The target is the ubiquinone biosynthesis accessory factor UbiT.

Target sequence: MLLSSPRTLLPKLPLTLVKPVRHMPFGLQSLVLKRVLKAAFKSALDQGDMDFLKQRWLKIEISDADINWFFSCGPRNEILMQKDAQTDVCIRGSLRSFILLAAQKEDPDTLFFQRDLVIEGDTDLGLEIKNLMDSLDLDDLPPELLFAVRSAAEYVTVFS

Starting nanobody, numbered sequentially along the chain: QVQLVESGGGLVQAGGSLRLSCAASGRTSNVWMYAWFRQAPGKEREFVAAVDVLGKTRYADSVKGRFTISRDNAKNTVFLQMNSLKPEDTAVYYCAASLAYTGRMDEDSFDYWGQGTQVTVSS

The predicted pose of the binder on its target:
Amino acid sequence: MLLSSPRTLLPKLPLTLVKPVRHMPFGLQSLVLKRVLKAAFKSALDQGDMDFLKQRWLKIEISDADINWFFSCGPRNEILMQKDAQTDVCIRGSLRSFILLAAQKEDPDTLFFQRDLVIEGDTDLGLEIKNLMDSLDLDDLPPELLFAVRSAAEYVTVFS
Amino acid sequence: QVQLVESGGGLVQAGGSLRLSCAASGRTSNVWMYAWFRQAPGKEREFVAAVDVLGKTRYADSVKGRFTISRDNAKNTVFLQMNSLKPEDTAVYYCAASLAYTGRMDEDSFDYWGQGTQVTVSS
Repeated sequence: MLLSSPRTLLPKLPLTLVKPVRHMPFGLQSLVLKRVLKAAFKSALDQGDMDFLKQRWLKIEISDADINWFFSCGPRNEILMQKDAQTDVCIRGSLRSFILLAAQKEDPDTLFFQRDLVIEGDTDLGLEIKNLMDSLDLDDLPPELLFAVRSAAEYVTVFS
Repeated sequence: QVQLVESGGGLVQAGGSLRLSCAASGRTSNVWMYAWFRQAPGKEREFVAAVDVLGKTRYADSVKGRFTISRDNAKNTVFLQMNSLKPEDTAVYYCAASLAYTGRMDEDSFDYWGQGTQVTVSS
């Protein structure tokens, strides 16, 4: 009787709790995010499905959280992250849009229709990234990551 | 950064056909969509047709079945084949380009515009 339900804690995370991430030292952001992305895209990295990103830079812009992340793929198929980089393609949207996309709760075309999610930049690179995201199988994610993504999606669905 | 030049407009009799061309130049590798809009005298500019980098097309209901949008990536040219023309198709036709992939086909979704080409359909 001494335990609150663990299942209710993640859905109540407000946007204001995500905004402090932009004030964390970049080294800490990079360490955490690289581990998460390595886990999420392990199969794609192992199969060379992210080779199109080598020597190219993807900007992820979460506009309502004022977060800008720059990603690439290194020669040993590792996730690269920099504080700032040239931008070959940018995916921009709200935190809600990225959470719903990651949990596959919303069709990407629906998000584009509402202007919640935008792709800009090199069209060939952008299409490769879109195809990679469309091919992601949530069942391949580590169970802890899958739980976190689904819980965040339930939270934003309840409080949107 | 992207320049658009329309051609192919003119005078045509009702029931006839015209083919509009839009030559795109500059930084076209960043163009995600091309579209045709039109504006008749005294009316607001309206969407006609669009084509994206995947070749997916969209049409206004008023032109479906009569108009076909296409693109030639090698020549950076967008076409609008207009068949079975009616007097109400009379307008200035504008080529437009978007630097972003979006599902909305309003004027605000397009970053670059041509000067327009006049199409006049006589009865």

All structures and binding outcomes here are computed, not measured.

Problem: What does the substitution K56P do in the nanobody's CDR2?

Solution: Predicted binding is about the same. K56 forms a salt bridge with target D109, while proline makes no steady contact, so the bridge seems dispensable here. Binder Y101 also picks up contact with target I119. The starting design stays.

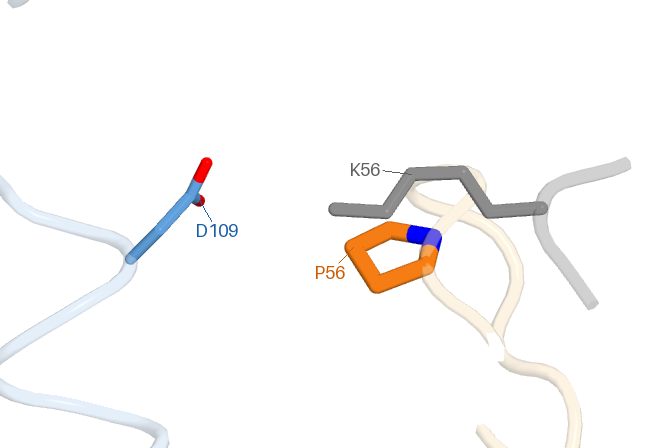
K56P near target D109, with the old side chain gray, the new one orange and target residues blue. Dashes in these pictures mark polar contacts in a single prediction; only those that persist from model to model count as bonds in the text.

Problem: How does G55V, next door, fare?

Solution: The modelled interaction is essentially unchanged. Neither glycine nor valine steadily touches the target, and the substitution is left aside.

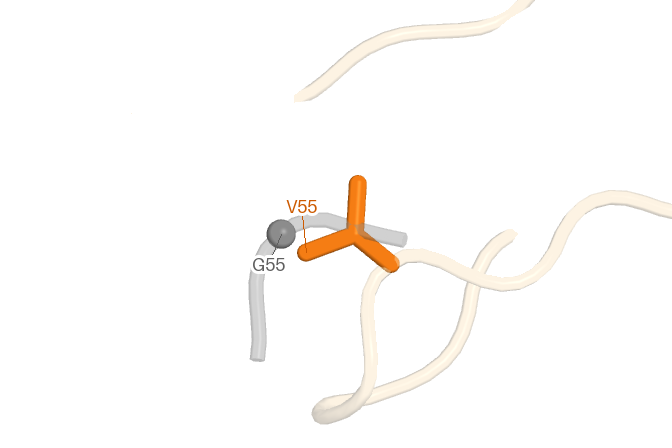
G55V, with no target residue close enough to draw.

Problem: What follows from L99I+A100L+T102I in CDR3?

Solution: The variant is a far poorer predicted binder and is dropped. Where alanine only grazed the target strand, L100 rests against its V118 and E120; positions 99 and 102 remain marginal. These contacts do not explain the loss, and no single substitution can be blamed.

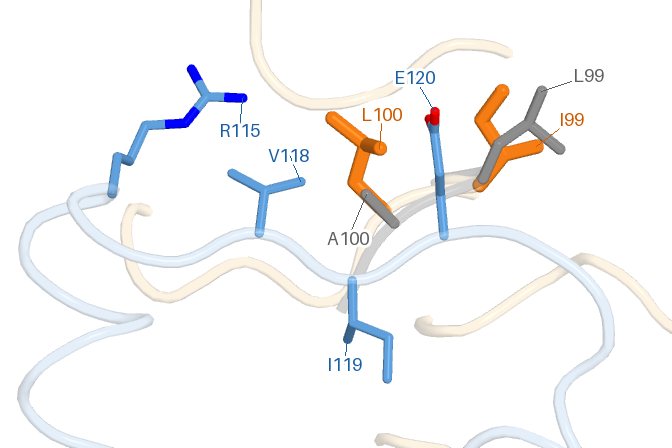
A100L and L99I beside target R115, V118, I119 and E120.

Problem: What about V53I+A100H+R104Q, spanning CDR2 and CDR3?

Solution: The modelled interaction gets weaker, so the start remains the best design so far. I53 keeps valine's contacts with target T123 and L127, and Q104 still touches target R115, without the clash of like charges. H100 presses on target V118 and E120. Both steps that enlarge A100 lose ground, suggesting limited room, though neither isolates it.

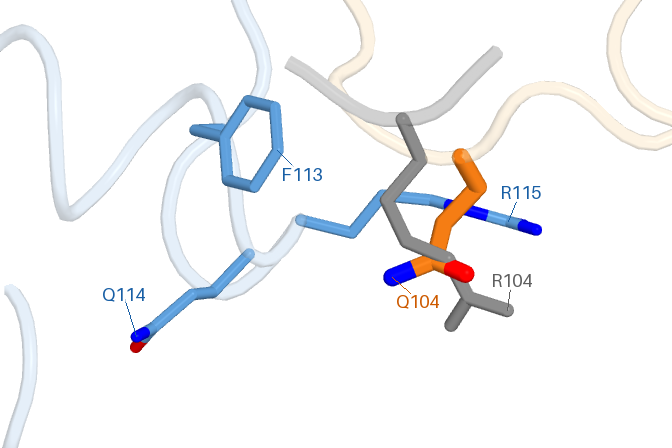
R104Q near target F113, Q114 and R115.

Problem: What happens with L99G in CDR3?

Solution: Predicted binding holds level, and the step is not kept. Leucine and glycine alike only skim target I119, E120 and G121, so this side chain probably contributes little.

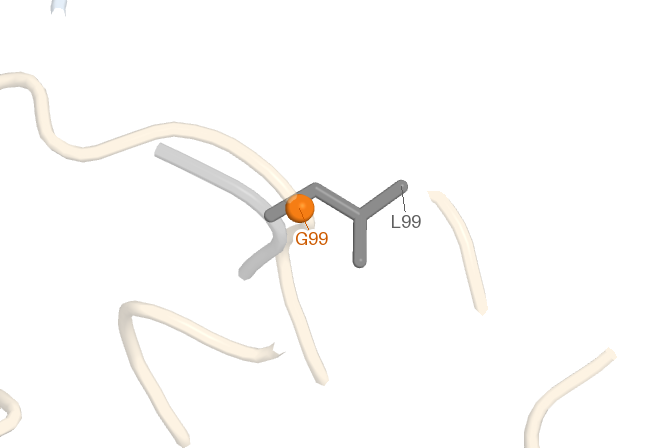
L99G, with no target residue within drawing range.

Problem: And the same exchange in CDR2, L54G?

Solution: This design is a poorer predicted binder and is set aside. L54 lies against L127 on a target helix, and glycine has no side chain to offer. Losing that hydrophobic contact is the likely cost, despite added packing between binder K56 and target D109.

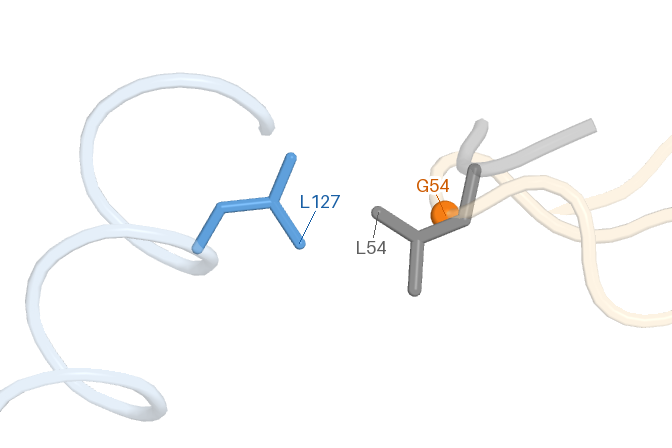
L54G beside target L127.

Problem: How does CDR1 respond to S29L+N30L+V31I?

Solution: The modelled interaction gets much weaker, and the variant is discarded. Originally, the S29 backbone hydrogen-bonds to target T123, N30 rests on target G121, and V31 brushes T123. Afterwards, no reliable binding arrangement emerges. The greasier side chains may disturb the loop's fit, but their effects cannot be separated here.

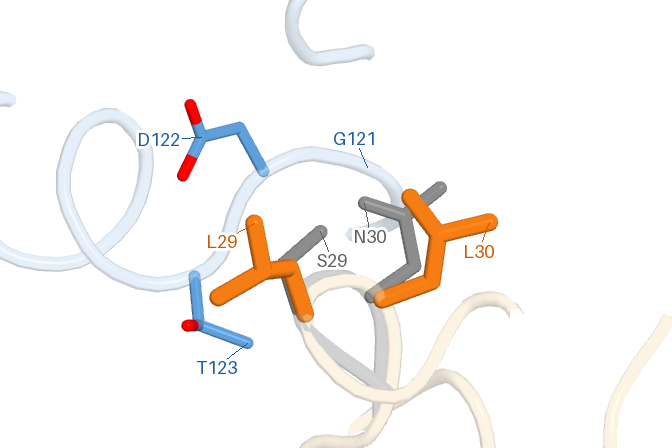
N30L and S29L, overlaid on the earlier pose, near target G121, D122 and T123.

Problem: What does W32H do in the same loop?

Solution: It gives a far poorer predicted binder and is not kept. W32 covers target I119, T123, G126 and L127 and hydrogen-bonds to the backbone of target G121. With histidine, the nanobody cannot be placed with confidence. The smaller, more polar ring probably cannot fill this broad patch.

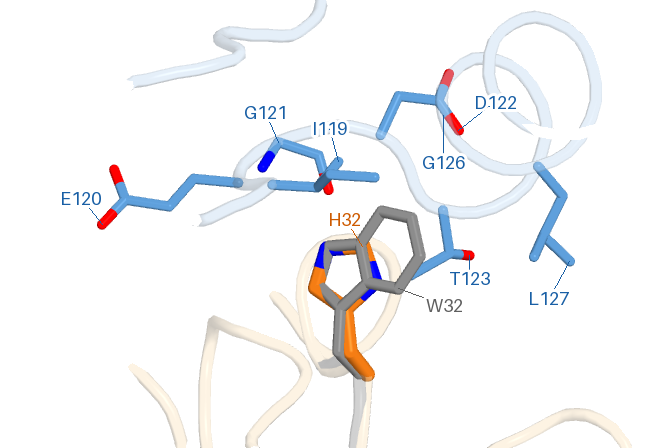
W32H, overlaid on the earlier pose, among target I119, E120, G121, D122, T123, G126 and L127.

Problem: Where does Y101W+G103N+E107P take CDR3?

Solution: Predicted binding barely moves, so the start stays. W101 retains tyrosine's contact with target F112 and backbone bond to target I119, adding packing on I119 and target K130. N103 trades glycine's backbone bond with F112 for packing and a hydrogen bond at target F113. Position 107 makes no steady contact either way. Extra contacts need not bring a gain.

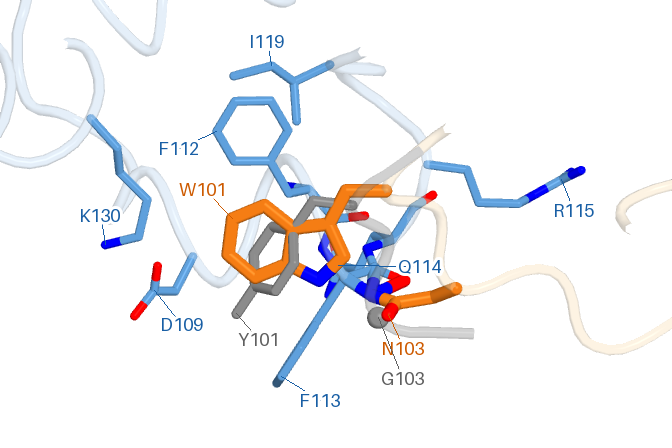
Y101W and G103N with target D109, F112, F113, Q114, R115, I119 and K130.

Problem: What comes of W32L+L54F+D106Y, one substitution in each CDR?

Solution: The modelled interaction gets far weaker, and the step is rejected. No dependable pose remains to show new contacts. The variant alters L54, which touched target L127, and D106, which grazed target R115, but losing W32 is the leading suspect, since replacing it alone is already so costly.

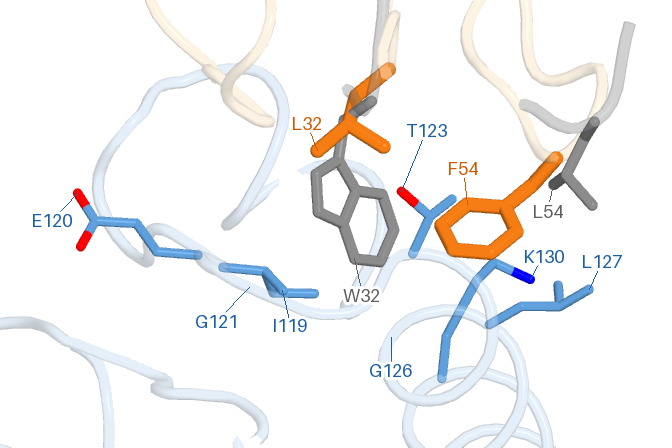
W32L and L54F with target I119, E120, G121, T123, G126, L127 and K130.

Problem: What is the effect of G55V+T102K+R104P, across CDR2 and CDR3?

Solution: This is a better predicted binder and becomes the best design so far. T102 only brushed target F112 and R115, whereas K102 lies against target V118, plausibly through its long hydrocarbon stem. P104 makes no steady contact, but removes a positive charge beside R115. V55 stays off the target and was neutral alone, which points toward the CDR3 pair without separating them. Charge relief may help, although the earlier variant containing R104Q shows that it guarantees nothing.

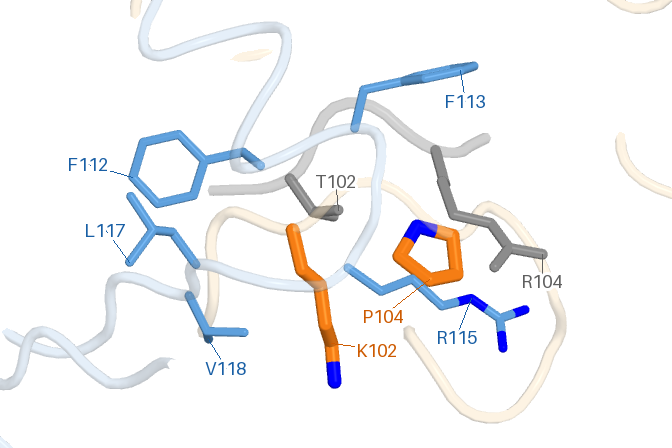
T102K and R104P near target F112, F113, R115, L117 and V118.

Problem: On this new background, what does Y101L do in CDR3?

Solution: The modelled interaction gets stronger, and L101 is carried forward. Like tyrosine, leucine touches target F112 and I119 and keeps the backbone bond to I119; it also reaches target F113. A compact, nonpolar side chain may fit these hydrophobic neighbours more comfortably.

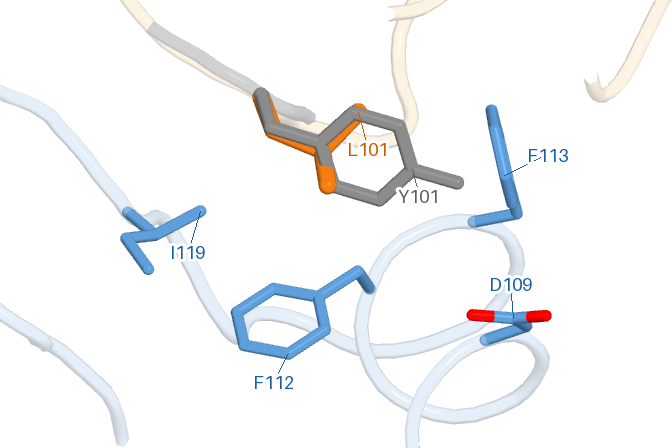
Y101L with target D109, F112, F113 and I119.

Problem: What does V31I do by itself in CDR1?

Solution: Predicted binding stays much the same, so V31 remains. Both side chains merely graze target T123. This suggests that the earlier CDR1 loss owed more to S29L, N30L or both, though the background differs.

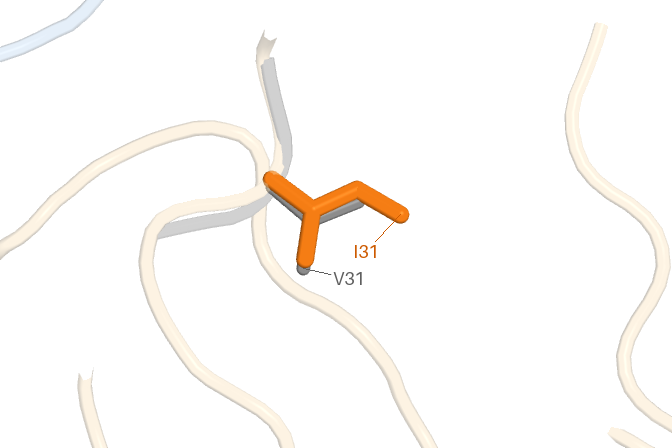
V31I, with no target residue near enough to show.

Problem: And G103N by itself in CDR3?

Solution: The result is a poorer predicted binder, so glycine stays. N103 keeps the backbone bond to target F112, bonds to the backbone of target F113, and touches F113 and target R115. The added contacts do not explain the decline. The loop may prefer glycine's backbone freedom, a cost that companion substitutions could have masked earlier.

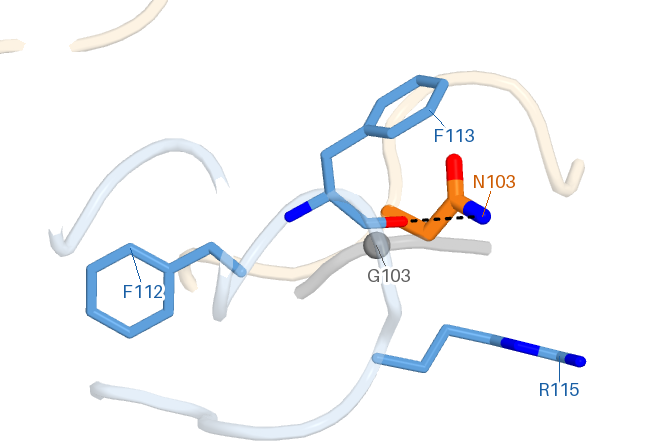
G103N beside target F112, F113 and R115.

Problem: How does D52L play out in CDR2?

Solution: The modelled interaction gets stronger, making this the best design so far. Both residues rest on target F113, but leucine probably suits an aromatic ring better than a charged carboxylate does. Nearby, binder L54 gains target I119, V55 reaches target P108, and R58 forms a salt bridge with target D109.

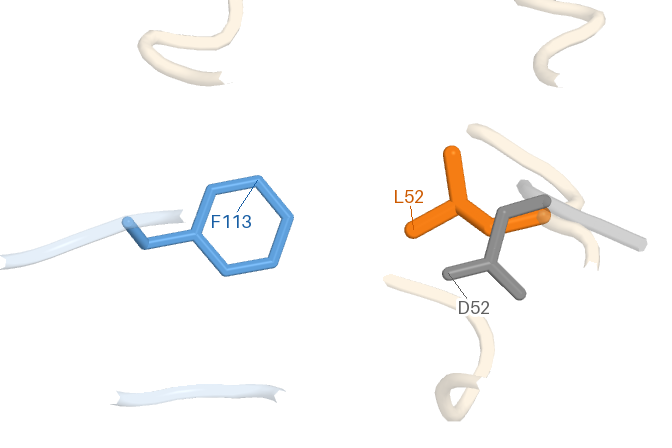
D52L against target F113.

Problem: What does L101W+K102T+F110Y do in CDR3?

Solution: It yields a far poorer predicted binder and is dropped. W101 adds contacts with target D109, F113 and K130, while T102 keeps target V118 and bonds to the backbones of target F112 and L117. Position 110 still makes no steady contact. Elsewhere, binder S29 loses its backbone-to-backbone bond with target T123, L54 loses target I119, and V55 loses target P108. The altered CDR3 may displace the other loops, but tryptophan was tolerated in an earlier combination and cannot be blamed alone.

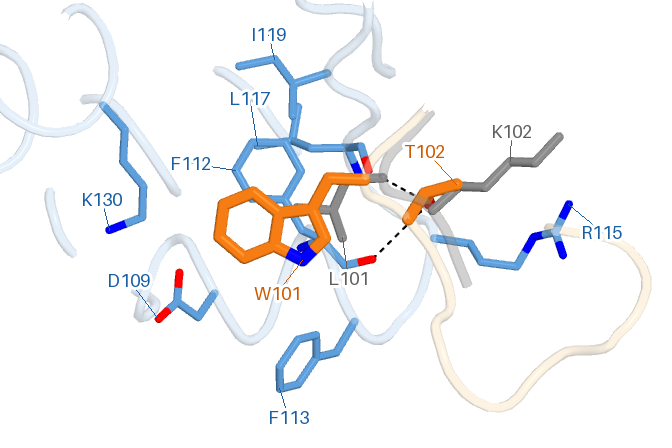
L101W and K102T with target D109, F112, F113, R115, L117, I119 and K130.

The best design overall carries D52L+G55V+Y101L+T102K+R104P. It is a far better predicted binder than the start, with a confidently modelled interface.

Final sequence: QVQLVESGGGLVQAGGSLRLSCAASGRTSNVWMYAWFRQAPGKEREFVAAVLVLVKTRYADSVKGRFTISRDNAKNTVFLQMNSLKPEDTAVYYCAASLALKGPMDEDSFDYWGQGTQVTVSS

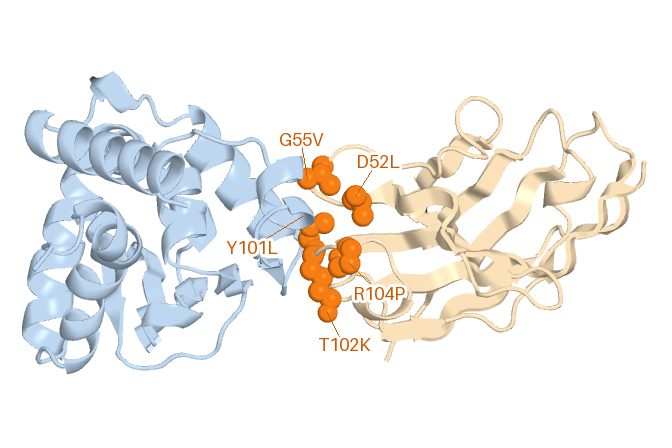
The final complex, with the target pale blue, the binder pale orange and side chains that differ from the start as orange spheres.

What does this target want, then? The predictions favor hydrophobic coverage, held in place by backbone hydrogen bonds. Keep the large W32 ring over target I119 to G126, and leucine at 54 against target L127. Use leucine at 52 against target F113, and at 101 against target F112 and I119. Preserve the backbone bonds from binder S29, L101 and G103 to target T123, I119 and F112, respectively.

At the edges, the best model places K102 on target V118, with proline at 104 and with K56 and R58 pairing with target D109, although K56 was dispensable at the start. The predictions argue against shrinking W32, stripping the side chain from 54, and putting aspartate at 52 or asparagine at 103. More tentatively, they disfavor bulk at 100, leucines at 29 and 30, and a positive charge facing target R115.